# Designing a minibinder against a rosid aminotransferase domain protein

The starting design is an 81-residue minibinder that lays a short strand, two helices and their connecting loops against its target. That target is an aminotransferase class I/class II domain-containing protein from rosids, possibly just one domain of it.

Target sequence: MFIMVKLNLAMLEDINDDMDFCLKLAKEESVITLPGIAVGLKNWLRVTFAIESCFLQEVLGRVKAFCQRHAKKQ

Starting design: QNIPGLEFEARYGFEDISPAARRRIRRNIRRTLRRLRRALRGMRVLVALPPPPPGEELSVDEAVDALEDNYLADVDAYFNQ

All structures and changes in binding described here are computed; none is measured.

The binder's strand, around residues 6–8, pairs with a target strand. Its first helix lies across target M19, L23 and L34, the loop around residues 45–50 follows target S30 and I32, and its second helix reaches target R46. Each variant is compared with the incumbent, the best design so far. Residues belong to the binder unless marked as the target's.

## 1. R35V, L40M and P52E

In the first helix, R35 touches target M19, and L40 nestles among target L23, A26, K27 and I32. Loop residue P52 has no steady partner. Is mutating all three favourable for binding?

No, the prediction is unfavourable. V35 still meets target M19 and E52 stays free, but M40 loses target L23 and K27. Flexible methionine may fill this patch less well than leucine, though the mutations are not separated.

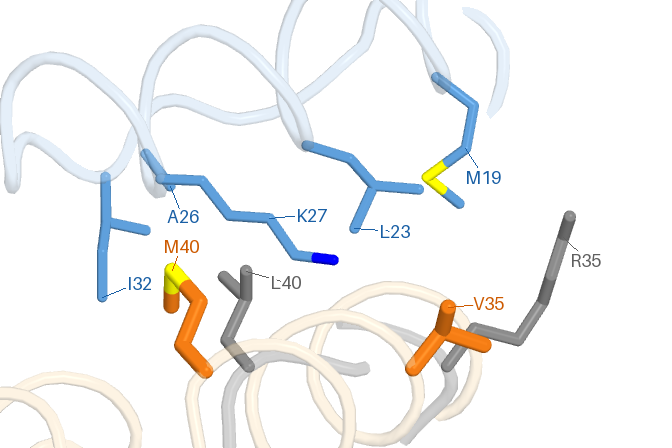
L40M and R35V beside target M19, L23, A26, K27 and I32, with old side chains gray, new ones orange and target residues blue. These views use one predicted model apiece and draw its polar contacts as dashes; the discussion ignores those that don't recur across predictions.

## 2. R11N, L67G and D74S

Loop residue R11 rests on target M4 and W44. In the second helix, L67 touches target I32, while D74 meets target F2 and forms a salt bridge with target R46. Is this variant predicted to bind worse than the incumbent?

Yes, far worse, and the model cannot place it reliably. Losing a salt bridge, removing a hydrophobic side chain and putting glycine in a helix could each contribute.

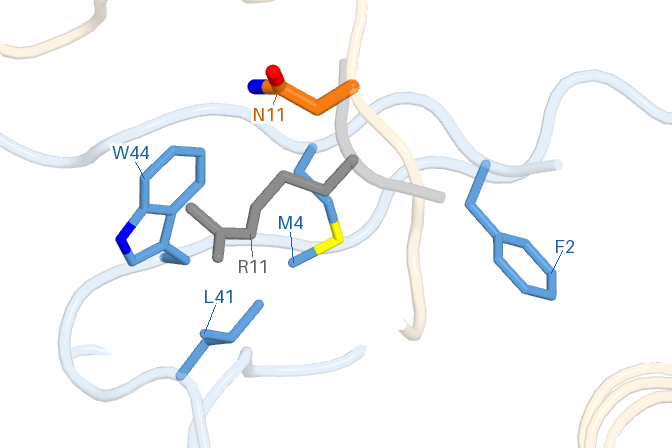
R11N near target F2, M4, L41 and W44.

## 3. L33P

L33, in the first helix, lies against target L34. Does proline undermine what the incumbent does well?

Yes, predicted binding weakens. P33 has no lasting target contact, and the backbone hydrogen bonds from E9 to target M4 and from L46 to target I32 disappear. Proline lacks the amide hydrogen a helix needs, so it probably distorts the fit well beyond its own position.

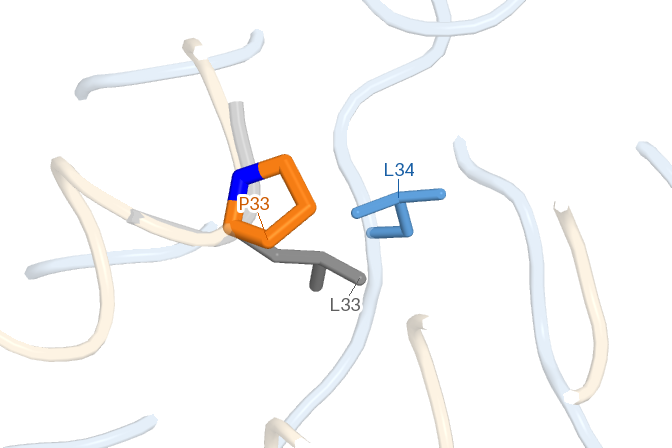
L33P with target L34.

## 4. F8L, Y12F and R44I

Strand residue F8 covers target V5 and L60. In the loops, Y12 touches target M1 and R44 grazes target S30. Do these mutations improve binding, or are they a liability?

They are a predicted liability. F12 adds target I3 and I44 changes little, but L8 loses both partners and nearby L6 leaves target F21. The missing aromatic ring at position 8 is a plausible cause, though not an isolated one.

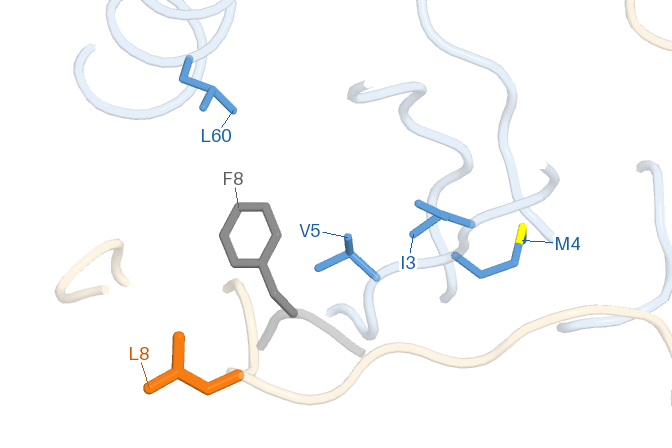
F8L beside target I3, M4, V5 and L60.

## 5. L40Y

L40 sits among target L23, A26, K27 and I32. Would tyrosine be a favourable replacement?

No, it is computed to be unfavourable. Y40 gains a hydrogen bond to the backbone of target C22 but leaves target K27, while L46 loses its backbone bond to target I32 and its contact with target R62. The bulky ring seems to displace the following loop, costing more than the new bond earns.

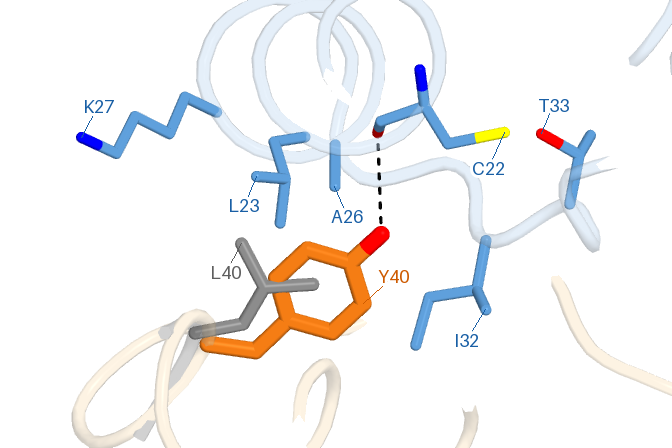
L40Y among target C22, L23, A26, K27, I32 and T33.

## 6. R11K

R11 lies across target M4 and W44. Is the lysine variant worse than the incumbent?

No, it is predicted to be about equivalent, and the incumbent stays. K11 keeps the positive charge but only brushes target M4, suggesting that arginine's packing here contributes little.

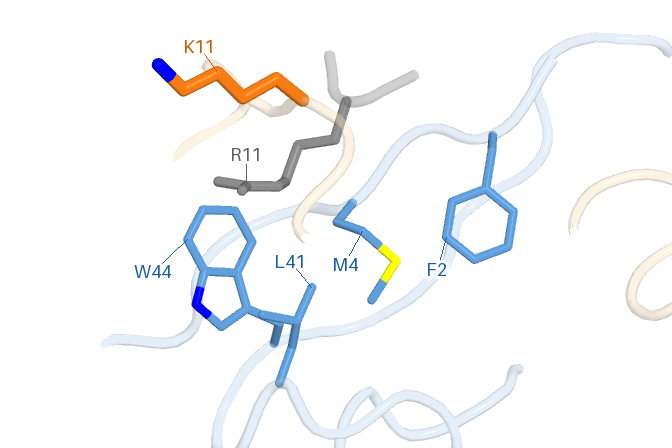
R11K near target F2, M4, L41 and W44.

## 7. P52Y

P52 sits in a loop without steady target contact. Does tyrosine here undermine the incumbent?

No, it keeps pace in the prediction, and is not carried forward. Y52 finds no partner either, so its larger surface presumably goes unused.

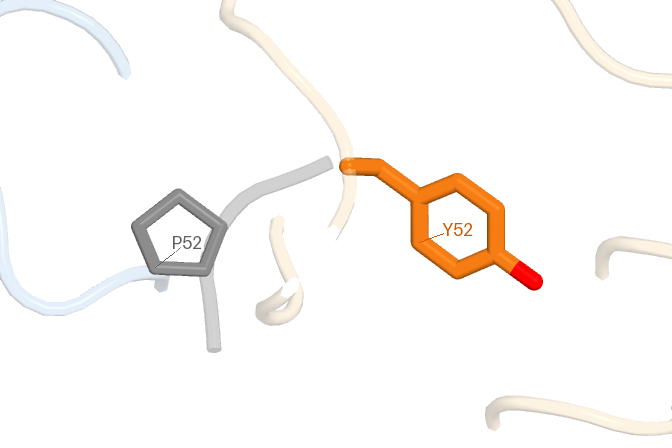
P52Y, with the old binder laid onto the new pose and no target residue close enough to draw.

## 8. F8M, Y12H and V47I

F8 contacts target V5 and L60, Y12 meets target M1, and loop residue V47 leans on target I32. Is this set an improvement or a liability?

The model marks it as a liability. M8 keeps target V5 but misses target L60, and L6 again leaves target F21. H12 only skims target F2, and I47 skims target S30 and I32. Packing loosens at every mutated site, so the cost may be shared.

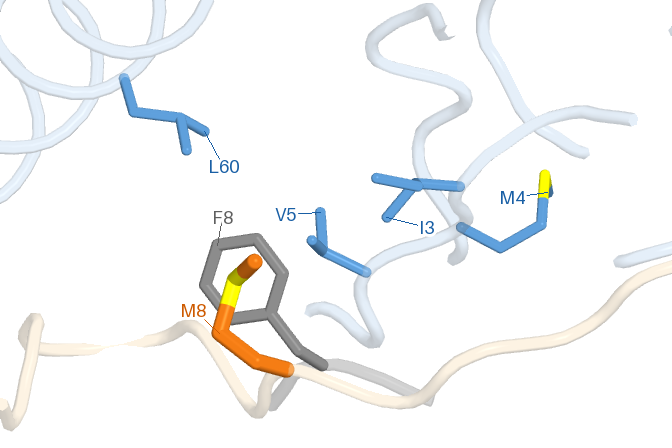
F8M beside target I3, M4, V5 and L60.

## 9. P4E, L40Y and V45I

Loop residue P4 rests on target C67, Q68 and A71. L40 occupies the patch around target L23 and A26, and loop residue V45 touches target S30 and I32. Is this combination favourable?

No, it is predicted to be strongly unfavourable, with no dependable binding arrangement. L40Y already costs something alone. A charge at position 4, against a largely nonpolar surface, may add to the damage, but V45I cannot be cleared.

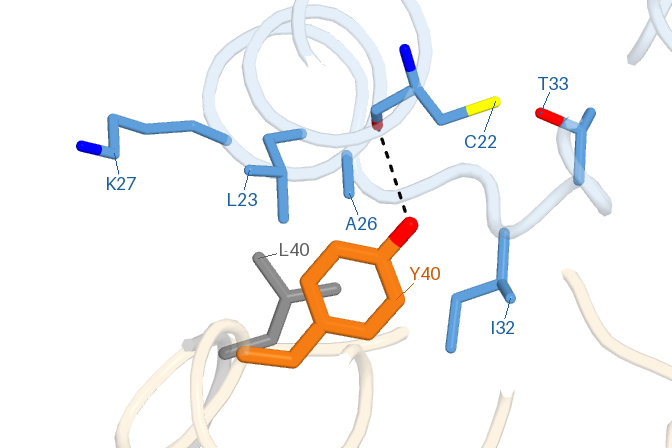
L40Y with target C22, L23, A26, K27, I32 and T33.

## 10. L49M, A63N and L67M

Loop residue L49 grazes target T48 and I51. In the second helix, A63 brushes target I32 and L67 presses against it. Is the variant worse than the incumbent?

Yes, its computed binding is worse. M49 now lies on target T48 and A50, M67 adds target T33, and N63 remains peripheral. However, P50 loses target A50 and I51, so the longer side chains may gain contact at a neighbour's expense.

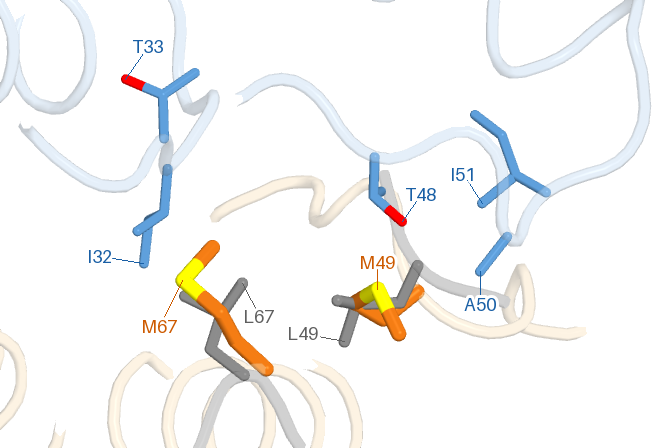
L49M and L67M near target I32, T33, T48, A50 and I51.

## 11. F8I, F14L and L46P

F8 covers target V5 and L60, and loop residue F14 touches target V39. L46 forms backbone hydrogen bonds with target S30 and I32 and rests against target R62. Do these mutations undermine the incumbent?

Yes, according to the prediction. I8 loses its partners, L14 merely grazes target F2, and P46 touches target S30 without the backbone bonds. Proline cannot donate such a bond, which likely matters, although two aromatic rings also go.

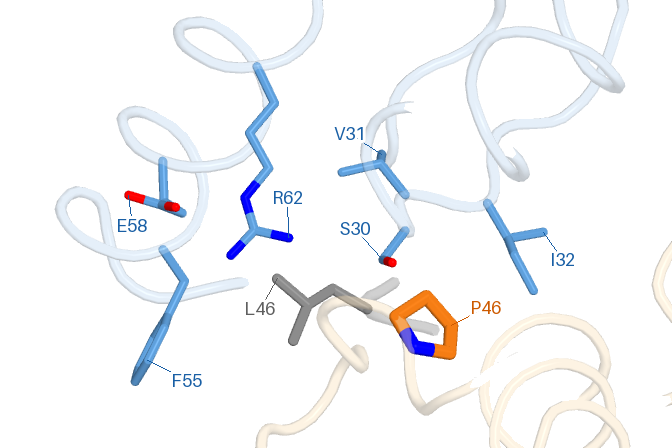
L46P near target S30, V31, I32, F55, E58 and R62.

## 12. L46H, L49R and A63V

L46 bonds to the backbone of target S30 and I32 and touches target R62. L49 skims target T48 and I51, and A63 skims target I32. Does this trio help binding or hinder it?

It is expected to hinder it. V63 gains packing against target I32, but H46 loses its bond to that residue and shifts toward target E58. R49 only brushes target A50, and P50 loses target A50 and I51. Polar side chains may seat this loop poorly.

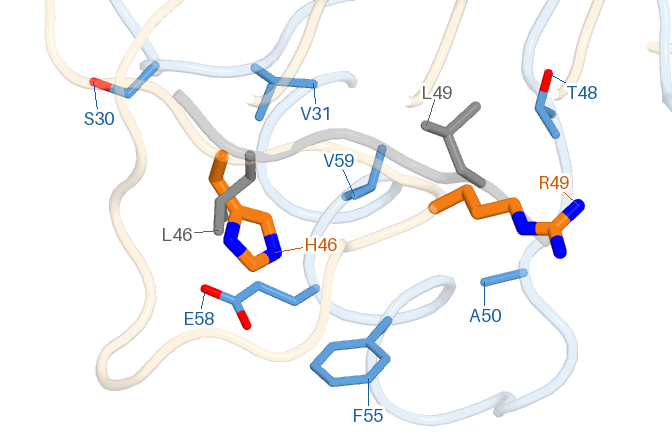
L46H and L49R near target S30, V31, T48, A50, F55, E58 and V59.

## 13. P4I, V45L and Y71Q

P4 lies on target C67, Q68 and A71, and V45 on target S30 and I32. Y71, in the second helix, rests against target L34 and R46. Is this change favourable?

Yes, the prediction is favourable, and the variant becomes the incumbent with all three mutations. I4 keeps target A71 and reaches the hydrophobic target M11, while L45 retains valine's partners. Q71 still touches target L34 and now hydrogen-bonds to target R46, a natural partner for an amide oxygen. Either the new packing or the new bond could explain the gain.

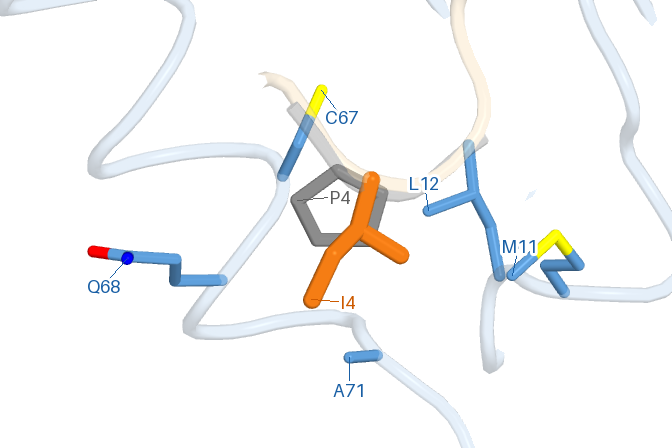
P4I beside target M11, L12, C67, Q68 and A71.

## 14. L67F

L67 extends from the second helix onto target I32. Is the phenylalanine variant worse than the new incumbent?

Yes, it is modelled as worse. F67 spreads over target I32, T33 and L34, but L40 leaves target L23 and L46 loses its backbone bond to target S30. The ring may wedge neighbouring parts of the interface apart.

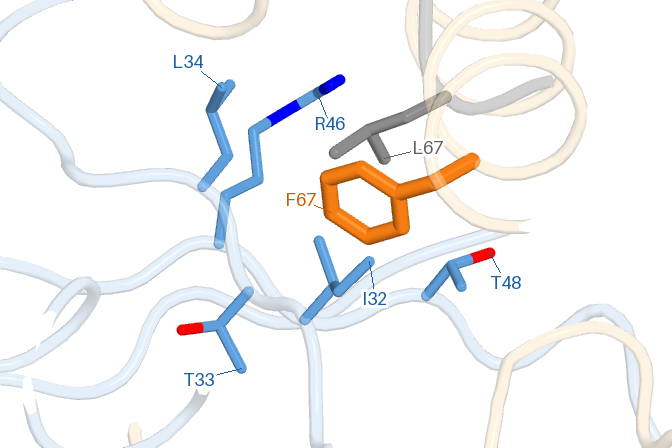
L67F near target I32, T33, L34, R46 and T48.

## 15. P52I

P52 still has no regular partner on the target. Does isoleucine undermine the incumbent?

No, predicted binding stays about level, and proline is retained. I52 only grazes target F55, while P54 gains contact with that residue and L46 loses target V31. As with tyrosine, this position seems too peripheral to matter much.

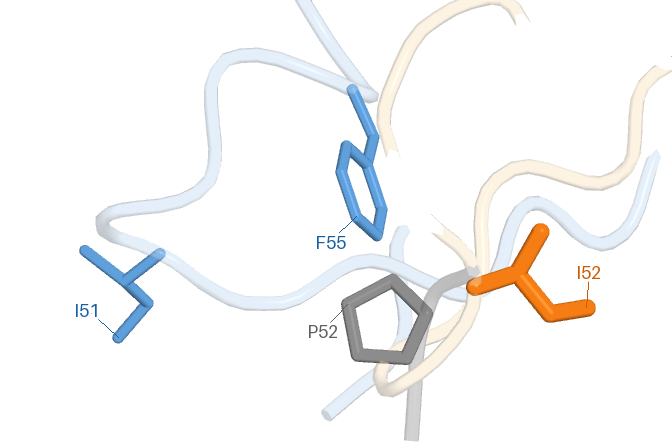
P52I near target I51 and F55.

## 16. F14I, T32G and Q71Y

F14 touches target V39, and T32, in the first helix, meets target P35 and A38. Q71 contacts target L34 and hydrogen-bonds to target R46. Are these mutations an improvement or a liability?

They are a large predicted liability, leaving no trustworthy model of the complex. Tyrosine at 71 is compatible with the starting interface, so the reversion alone seems an unlikely explanation. Glycine may destabilise the helix, and losing the F14 ring may compound that.

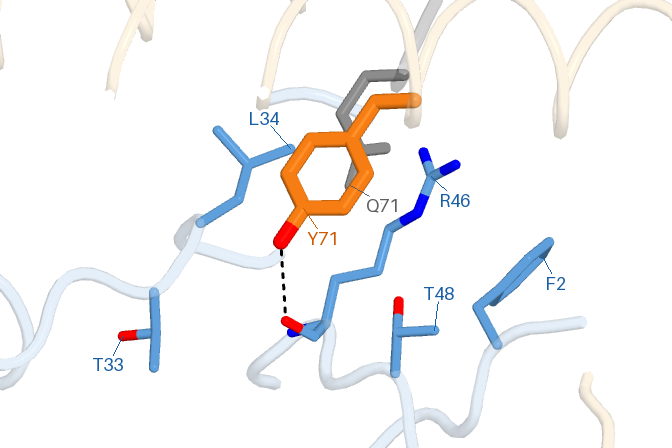
Q71Y near target F2, T33, L34, R46 and T48.

## 17. L45A

L45 lies against target S30 and I32. Is shortening it to alanine favourable?

No, the computed effect is unfavourable. A45 holds neither partner, and further along the loop L46 loses target V31 and A48 loses target V59. A methyl group appears too small to keep this stretch seated.

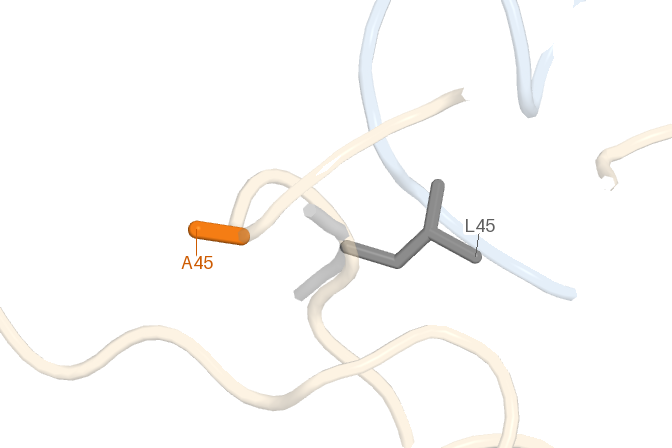
L45A, with the old binder laid onto the new pose and no target residue within drawing range.

## 18. L45V

This mutation returns position 45, where leucine meets target S30 and I32, to its original valine. Is the variant worse than the incumbent?

No, the two are about equivalent in the prediction, and leucine stays. V45 keeps both partners, so either branched side chain seems sufficient. The gain in variant 13 therefore probably comes from P4I, Y71Q or both.

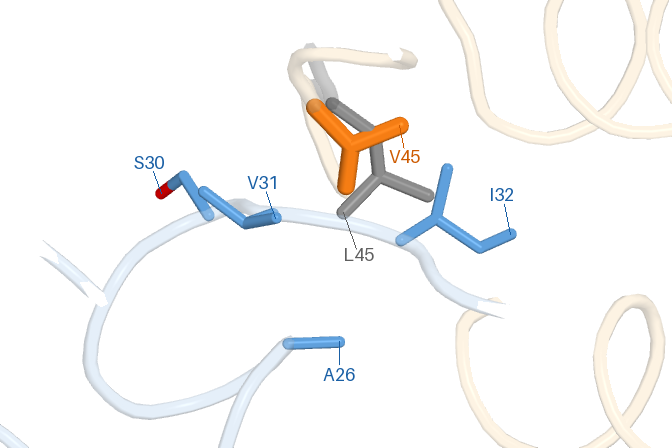
L45V beside target A26, S30, V31 and I32.

## 19. A48P

Loop residue A48 touches target V59. Does proline here undermine the incumbent?

No, it builds on it: predicted binding improves, and the mutation is kept. P48 contacts both target V31 and V59. Elsewhere, P52 meets target E52, P53 meets target F55, and R11 gains a backbone hydrogen bond with target M4. The ring probably adds nonpolar packing and stiffens the loop in a useful shape, without sacrificing the backbone bonds at position 46.

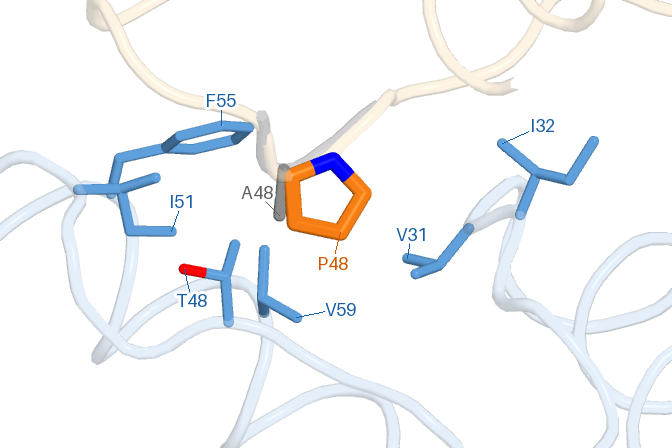
A48P among target V31, I32, T48, I51, F55 and V59.

## The final design and what the target wants

Variant 19 is the best overall. It carries P4I, V45L, A48P and Y71Q, and is predicted to bind far better than the starting design, with a confidently modelled interface.

Final design: QNIIGLEFEARYGFEDISPAARRRIRRNIRRTLRRLRRALRGMRLLVPLPPPPPGEELSVDEAVDALEDNQLADVDAYFNQ

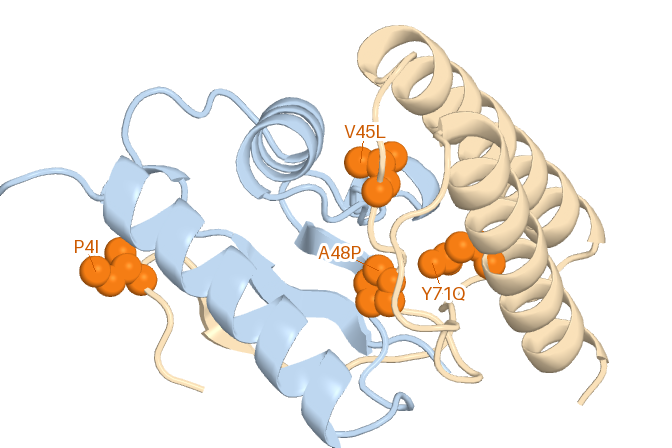
The whole final complex, with the target pale blue, the binder pale orange and side chains that differ from the start as orange spheres.

The predictions favour a binder that keeps its backbone pairing: G5, E7, E9 and R11 with target N8, K6 and M4, and L46 with target S30 and I32. Around those bonds, they favour well-fitted hydrophobic side chains. Leucine suits positions 33, 40 and 67, leucine or valine suits 45, and proline suits 48, against target V31 and V59.

With less certainty, because these positions change only in combinations, they favour isoleucine at 4 near target M11, phenylalanine at 8 over target V5 and L60, and leucine at 46. The same caution applies to Q71 and D74, the polar partners of target R46. Position 11 tolerates lysine, and 52 tolerates tyrosine or isoleucine.

The predictions argue against proline at 33, bulky rings at 40 or 67, and alanine at 45. Proline at 46 and glycine in either helix are also suspect. On this target, added contacts tend to bring no predicted benefit when they disturb the backbone pairing nearby.